# Design review: an antibody Fv against the copper chaperone CopZ

The target, copper chaperone CopZ from Sporomusa: MGPRYMIDNSKINFTLTVEGMTCEHCKNTVESKIIALYGVDSAVADLATKTLKVDFDPNCITLRDIMAAISEEGYSADL

The starting antibody Fv: VH: EVQLVESGGGLVKPGGSLRLSCAASGYSIDDFAIHWVRQAPGKGLEWIGYIYLGAGKTHYNEKFKTRFTISVDKAKNSAYLQMNSLRAEDTAVYYCTRIESRILAFAYWGQGTLVTVSS VL: DIQMTQSPSSLSASVGDRVTITCRASEDIYNLAAWYQQKPGKVPKLLIYDANKLQTGVPSRFSGTGSGTDYTLTISSLQPEDVATYFCQQAVEYPLTFGQGTKLEIK

Folding the sequences together gives this model.
């Protein structure tokens, strides 16, 4: 954990729409995959809205990396 | 406050090598990635790569990764760009840069150091 | 790699004019666009990040907008000190890439 948690930033959340996330198992799969990525600070999915809120450290990881990880699990992500 | 100072530029012949330095002050290089960006005279900006000591990560633009190596010396709070097999098209001002917190955009720039590759 | 294409490549305007500079990405960059100002003989300075957010210390006459592949930097009332080359940058993936620049002059 780096000092980024201690420094205010201009991004609160980065919200993705995740197509195909229809059940609790799907939600848990997506959350578990994304939170395990180095540089992801939080990943919270919502089945009702089909969204994933992600907070990440741009020193470590990019939005493209996160979207690719969701795609690897068989889901489709968009902003 | 946060300052980045490049040094080590100069004239070098094609095929030669040069090591540039980036001295950081006002923060620890453990805490943020240091990026290298270059600008050929009268041209645009080109991203070279970064090193993030805190995460043990390095990333290179594929264009440079066989000839350029980025490293750090934590004790000196400094990063380095080792450039080998230099060519005329490597002539540029070389900057070290750093992002602001949680934004992948370059808020802090050094003054640059000129590298001229010529016979 | 994501290609960033700026237009126009150069532009002349009068003090007080509204100036727009555009940048087109070769694919969606999800509002992860930054804009830089480089005055003659100076280093680049960050103006805008996340397409529309103003960096600290940047005059409010600068603004950004856009979505998808199309992004715009606007200077609402051009000042003499705004003579510079302006660059856009995408921040969605490595390698980070910049537009080729737009040179702005006072006529």
């Amino acid at each position: 954990m780096g000092p980024r948690y201690m420094i205010d930033n201009s991004k609160i959340n980065f919200t993705l729409t995740v197509e195909g996330m229809t059940c609790e198992h799907c939600k848990n799969t997506v959350e578990s995959k994304i939170i395990a990525l180095y540089g992801v600070d939080s990943a919270v999915a919502d089945l009702a809205t089909k969204t994933l809120k992600v907070d990440f450290d741009p020193n470590c990881i990019t939005l493209r990396d996160i979207m690719a990880a969701i795609s690897e699990e068989g889901y489709s992500a968009d902003l | 406050e946060v300052q980045l100072v490049e040094s080590g530029g100069g004239l070098v012949k094609p095929g030669g090598s040069l090591r540039l330095s980036c001295a950081a002050s006002g923060y620890s290089i453990d805490d943020f990635a240091i990026h290298w960006v270059r600008q050929a005279p009268g041209k645009g900006l080109e991203w070279i790569g970064y090193i993030y000591l805190g995460a043990g990560k390095t990333h290179y633009n594929e264009k440079f990764k066989t000839r350029f190596t980025i490293s750090v010396d934590k004790a000196k709070n400094s990063a380095y760009l080792q450039m080998n097999s230099l060519r005329a098209e490597d002539t540029a001002v070389y900057y070290c840069t750093r992002i602001e917190s949680r934004i992948l955009a370059f808020a802090y720039w050094g003054q640059g150091t000129l590298v001229t590759v010529s016979s | 790699d994501i290609q960033m294409t700026q237009s126009p490549s150069s532009l002349s305007a009068s003090v007080g004019d509204r100036v727009t500079i555009t940048c087109r990405a070769s694919e969606d960059i999800y509002n992860l666009a930054a804009w830089y100002q480089q005055k003659p003989g100076k280093v680049p300075k960050l103006l805008i990040y996340d397409a529309n957010k103003l960096q600290t210390g940047v005059p409010s006459r600068f603004s950004g907008t856009g979505s998808g592949t199309d992004y715009t930097l606007t200077i609402s009332s051009l000042q003499p000190e705004d003579v510079a080359t302006y660059f856009c940058q995408q921040a969605v993936e490595y390698p980070l890439t910049f537009g080729q620049g737009t040179k702005l002059e006072i006529k």

In the starting model, the heavy chain sat mainly against the target's loop residues Y38, P58, N59 and C60. The light chain covered T62, the helical residues L63, R64 and M67, and nearby F14 and L79. All structures and binding effects described here came from computational prediction, not laboratory measurement.

Binder residues are labelled heavy-chain or light-chain, and unlabelled residues belong to the target. Numbering runs sequentially along each chain and follows no antibody scheme. Each candidate was built on the running best and compared with it.

## 1. Heavy-chain Y52K

With heavy-chain Y52K, the modelled complex seemed far more loosely bound. The CDR-H2 tyrosine had rested against N59 and C60, whereas the lysine variant could not be placed reliably on the target. A flexible, charged chain was probably a poor replacement for the flat ring. The starting design remained the running best.

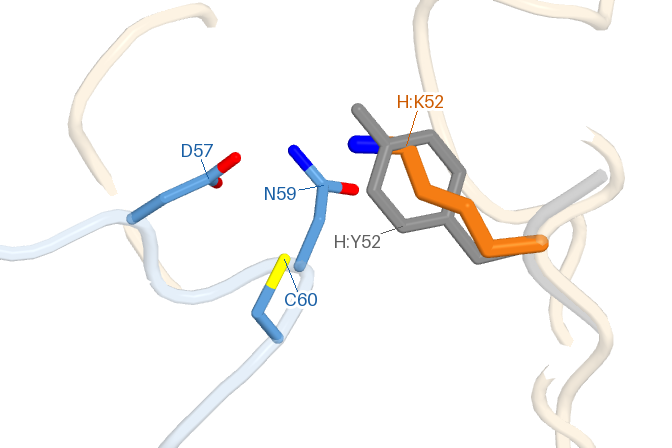
Heavy-chain Y52K laid onto the earlier design's pose, with the old side chain in gray, the new one in orange, and target D57, N59 and C60 in blue. Only one of the repeated predictions is pictured each time, with dashes for its possible hydrogen bonds; the discussion ignores those that don't recur across predictions.

## 2. Light-chain V92F

Light-chain V92F yielded a tighter predicted binder. In CDR-L3, valine had touched L63 and formed a backbone-to-backbone hydrogen bond with R64. Phenylalanine preserved these contacts and also packed against R64 and M67, which suggested that the larger ring buried more of the helix's nonpolar surface. The substitution was carried forward.

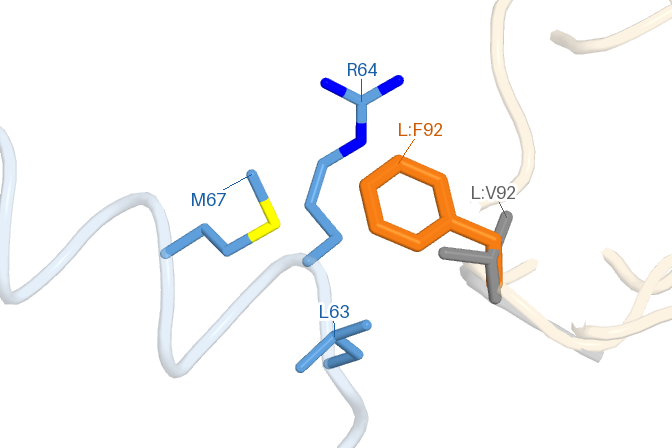
Light-chain V92F beside target L63, R64 and M67.

## 3. Light-chain N31G

The candidate carrying light-chain N31G underperformed the running best in predicted binding and was dropped. The CDR-L1 asparagine had leaned on L79, the last residue of the target sequence, while glycine made no lasting contact. Removing the side chain may have cost that packing and also made the antibody loop more flexible.

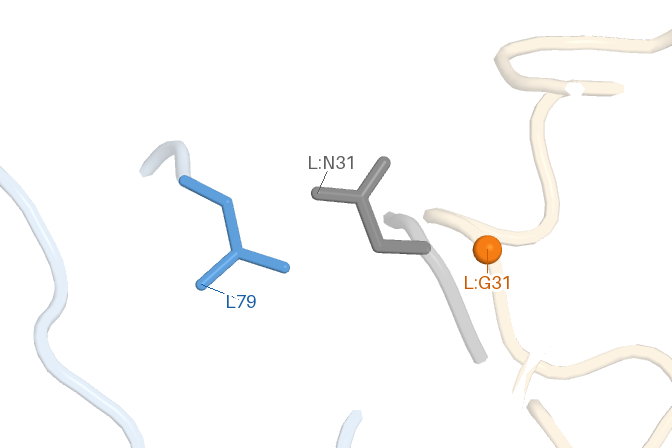
Light-chain N31G near target L79.

## 4. Light-chain Y30F

Applied to the running best, light-chain Y30F was computed to be roughly binding-neutral. This CDR-L1 tyrosine lay against M67 and L79, and phenylalanine met the same residues along with L63. The hydroxyl appeared dispensable on this hydrophobic patch, but the added contact brought no clear gain, so tyrosine stayed.

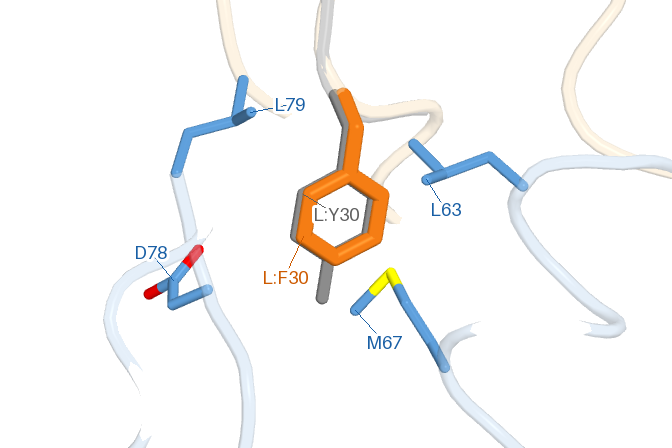
Light-chain Y30F with target L63, M67, D78 and L79.

## 5. Light-chain N31V

Swapping in light-chain N31V left predicted binding about as good as before, and asparagine was retained. Valine only grazed L79, where asparagine had packed against it. Since valine was tolerated and glycine was not, having a side chain to restrain CDR-L1 may have mattered more than close contact with L79.

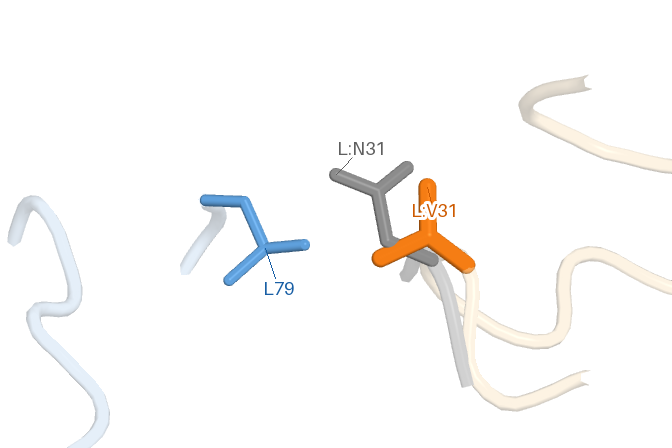
Light-chain N31V near target L79.

## 6. Heavy-chain A33T

The predicted effect of heavy-chain A33T on binding was about neutral. Alanine in CDR-H1 sat against N59 and hydrogen-bonded to it through the backbone. Threonine did the same and added a side-chain hydrogen bond to N59, whose value may have been offset by the cost of stripping water from the hydroxyl. Alanine was kept.

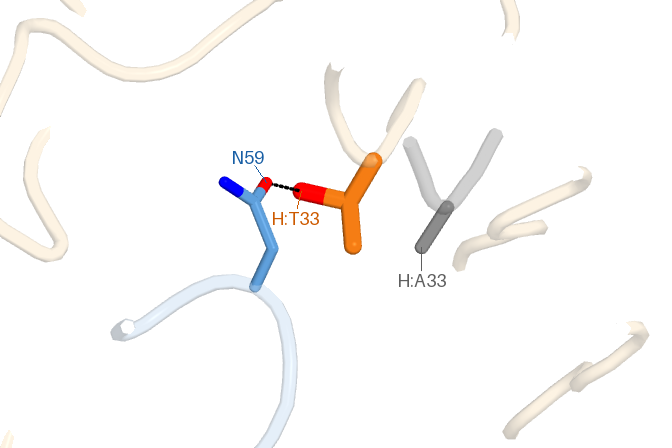
Heavy-chain A33T beside target N59.

## 7. Heavy-chain K57L

With heavy-chain K57L, the modelled complex seemed more tightly bound. In the running best, this CDR-H2 lysine had hydrogen-bonded to the backbone of C60. Leucine gave up that bond and settled against Y38 and C60. Nonpolar packing was plausibly worth more here than a polar contact from a mobile side chain, and the substitution joined light-chain V92F in the running best.

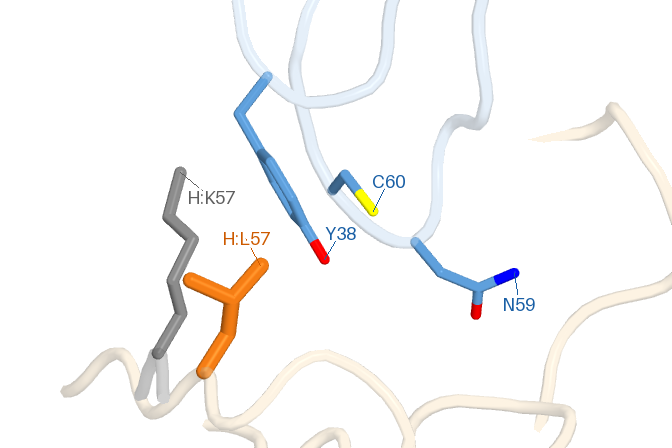
Heavy-chain K57L with target Y38, N59 and C60.

## 8. Heavy-chain Y50I

Heavy-chain Y50I yielded a binder predicted to be roughly equivalent to the running best, and it was not adopted. The CDR-H2 tyrosine had only brushed N59 and C60, and isoleucine brushed N59 alone. Elsewhere, heavy-chain L104 gained packing on I12, while heavy-chain R102 lost its salt bridge with D41 and its hydrogen bond to the F56 backbone. These shifts may have cancelled out or simply mattered little.

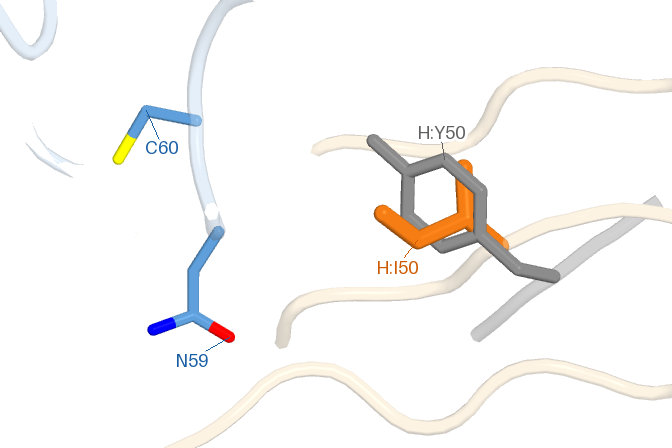
Heavy-chain Y50I near target N59 and C60.

## 9. Heavy-chain Y52T

The candidate carrying heavy-chain Y52T fell far short of the running best in predicted binding and was discarded. No dependable pose emerged, so its contacts could not be read. Threonine was probably too short to cover N59 and C60 as the tyrosine ring had, despite also bearing a hydroxyl.

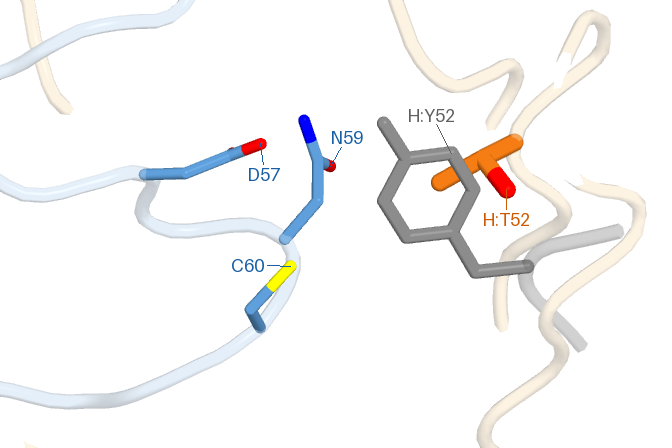
Heavy-chain Y52T with target D57, N59 and C60.

## 10. Light-chain F92L

Applied to the running best, light-chain F92L disfavored predicted binding. Leucine held the packing on L63 and R64 and the backbone hydrogen bond with R64, but no longer reached M67. Valine had also missed M67, which supported the inference that reaching the methionine gave phenylalanine its advantage. Phenylalanine stayed.

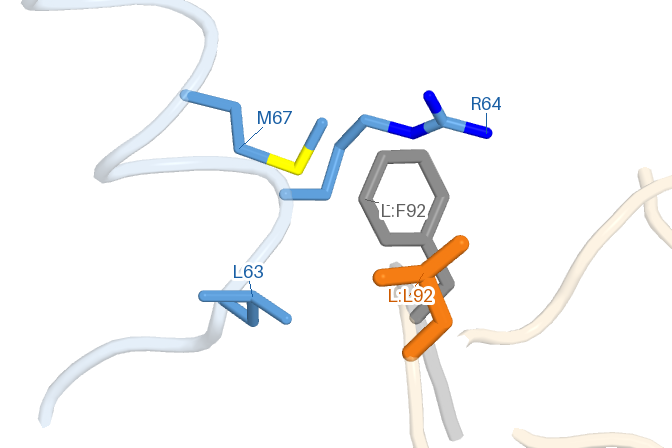
Light-chain F92L beside target L63, R64 and M67.

## 11. Light-chain F92W

Swapping in light-chain F92W left a far weaker predicted binder, which was set aside. Phenylalanine had fitted against L63, R64 and M67, but with tryptophan the placement of the antibody became uncertain. The bulkier indole may not have fitted against the helix without pushing CDR-L3 away.

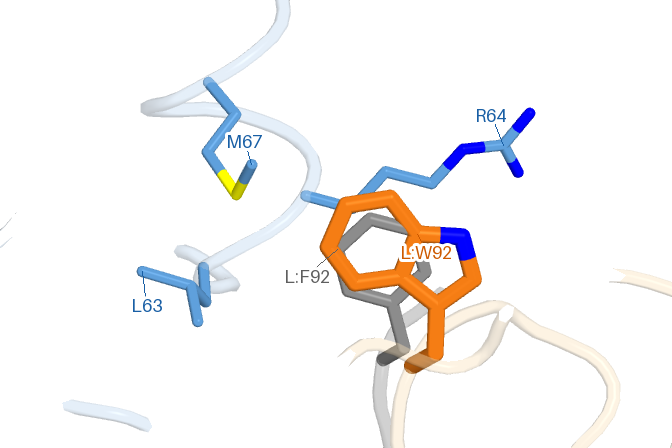
Light-chain F92W with target L63, R64 and M67.

## 12. Heavy-chain Y52W

The computed effect of heavy-chain Y52W on binding was a large reduction, so tyrosine remained. Its packing on N59 and C60 gave way to a complex with no trustworthy arrangement. Aromatic character alone seemed insufficient, and the position probably depended on tyrosine's size and shape, perhaps also on its hydroxyl.

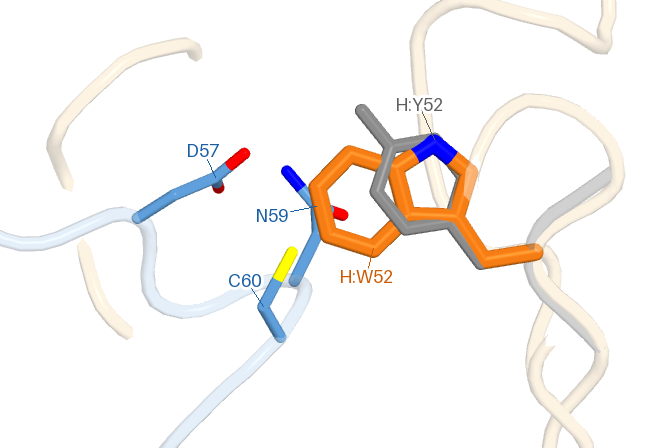
Heavy-chain Y52W laid onto the earlier design's pose, with target D57, N59 and C60.

## 13. Heavy-chain A33Y

With heavy-chain A33Y, the modelled complex seemed far more loosely bound. Tyrosine packed against D57 and N59 and hydrogen-bonded to D57, but alanine's backbone hydrogen bond to N59 was gone. Heavy-chain Y52 also came away from N59 and C60, and heavy-chain A55 from Y38, while heavy-chain R102 moved close to the similarly charged K11.

New hydrogen bonds to N59 from heavy-chain H35 and heavy-chain Y50 did not compensate. The large ring appeared to disrupt a close fit that had accommodated alanine and threonine, and it was not kept.

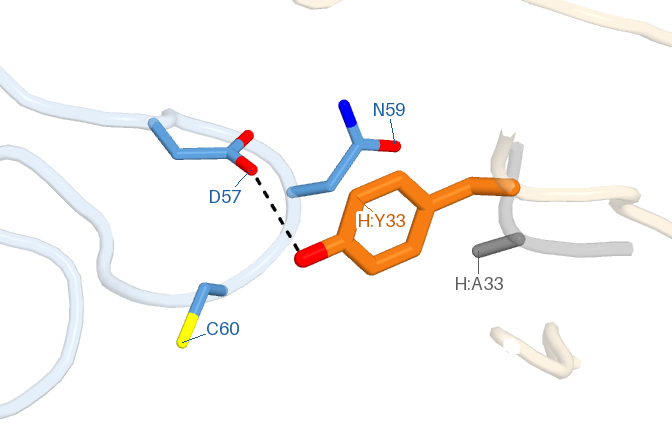
Heavy-chain A33Y beside target D57, N59 and C60.

## 14. Heavy-chain L57Y

Heavy-chain L57Y yielded a looser predicted binder, and leucine was retained. Tyrosine lay against Y38 and C60 as leucine had, and heavy-chain R102 gained packing on P58. The contacts did not explain the decline.

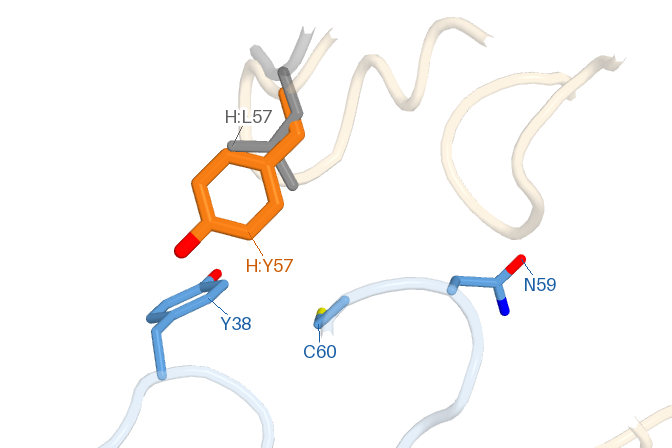
Heavy-chain L57Y with target Y38, N59 and C60.

## 15. Heavy-chain I99R

The candidate carrying heavy-chain I99R outperformed the running best in predicted binding and replaced it. The CDR-H3 isoleucine had packed against P58 and N59, whereas arginine hydrogen-bonded to the P58 backbone. Further hydrogen bonds appeared from heavy-chain Y50 to the N59 backbone, heavy-chain Y52 to D57, and heavy-chain S101 to the N9 backbone. Heavy-chain R102 lost its links to D41 and the F56 backbone.

A long hydrogen-bond donor suits a loop with accessible carbonyls, although the gain may have come as much from the surrounding rearrangement as from arginine's own bond.

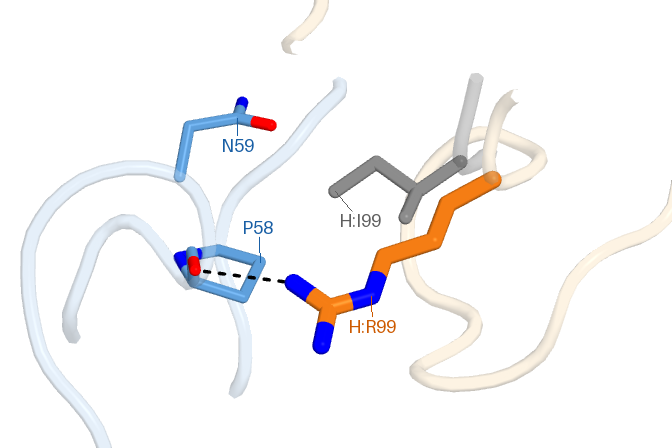
Heavy-chain I99R beside target P58 and N59.

## 16. Heavy-chain Y52I

Applied to the running best, heavy-chain Y52I strongly disfavored predicted binding and was dropped. Isoleucine still touched N59 but lost tyrosine's packing on C60 and its hydrogen bond to D57. The hydrogen bonds from heavy-chain A33 to N59 and heavy-chain R99 to P58 also disappeared, as did the contact between heavy-chain A55 and Y38.

Instead, heavy-chain F32 met N9, heavy-chain Y50 packed against N59, and light-chain Y94 hydrogen-bonded to the P58 backbone. So broad a shift suggested that the tyrosine had held its neighbours in register with the target loop.

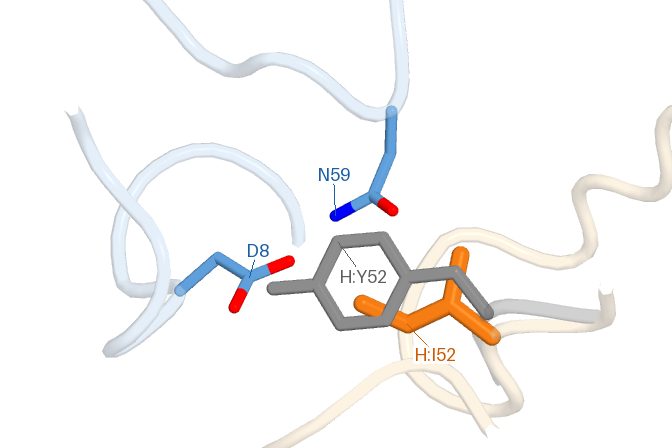
Heavy-chain Y52I with the old binder laid onto the new pose, showing target D8 and N59.

## The best design

The best design combined light-chain V92F + heavy-chain K57L + heavy-chain I99R. It was predicted to bind far better than the starting Fv, and its interface was modelled with confidence.

Its sequence: VH: EVQLVESGGGLVKPGGSLRLSCAASGYSIDDFAIHWVRQAPGKGLEWIGYIYLGAGLTHYNEKFKTRFTISVDKAKNSAYLQMNSLRAEDTAVYYCTRRESRILAFAYWGQGTLVTVSS VL: DIQMTQSPSSLSASVGDRVTITCRASEDIYNLAAWYQQKPGKVPKLLIYDANKLQTGVPSRFSGTGSGTDYTLTISSLQPEDVATYFCQQAFEYPLTFGQGTKLEIK

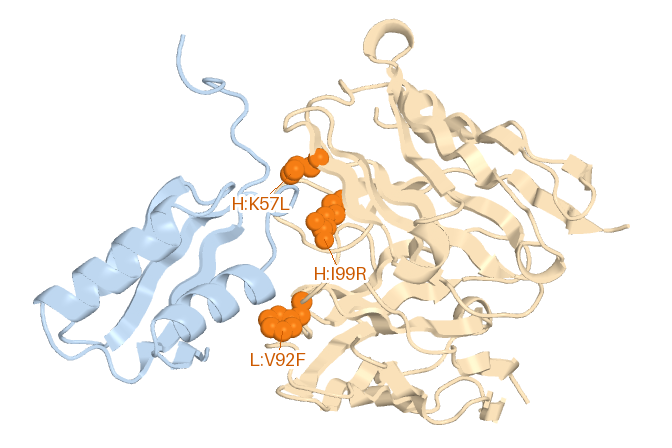
The whole final complex, with the target in pale blue, the binder in pale orange, and the side chains that differ from the start as orange spheres.

## What this target wants from a binder

On the target loop from D57 to C60, the predictions favored a close fit supported by hydrogen bonds. Heavy-chain Y52 tolerated none of its replacements, with lysine, threonine, tryptophan and isoleucine all faring far worse. Heavy-chain position 33 suited a small residue, alanine or threonine, that preserved the backbone hydrogen bond to N59. Arginine, reaching the P58 backbone, was preferred to isoleucine at heavy-chain position 99, and leucine beside C60 was preferred to lysine or tyrosine at heavy-chain position 57.

On the helix bearing L63, R64 and M67, the predictions favored hydrophobic packing of a particular size. Phenylalanine at light-chain position 92 reached M67 where valine and leucine did not. Either tyrosine or phenylalanine served at light-chain position 30, and either asparagine or valine at light-chain position 31. The salt bridges from light-chain E27 and light-chain E93 to R64 went untested, as did the possible repulsion between light-chain D28 and target D78.

The predictions argued against replacing heavy-chain Y52, and against tyrosine at heavy-chain positions 33 and 57, tryptophan at light-chain position 92, and glycine at light-chain position 31. Added contacts alone were a poor guide, since several candidates gained them without improving. The favored substitutions improved local packing or hydrogen bonding while preserving the fit around N59.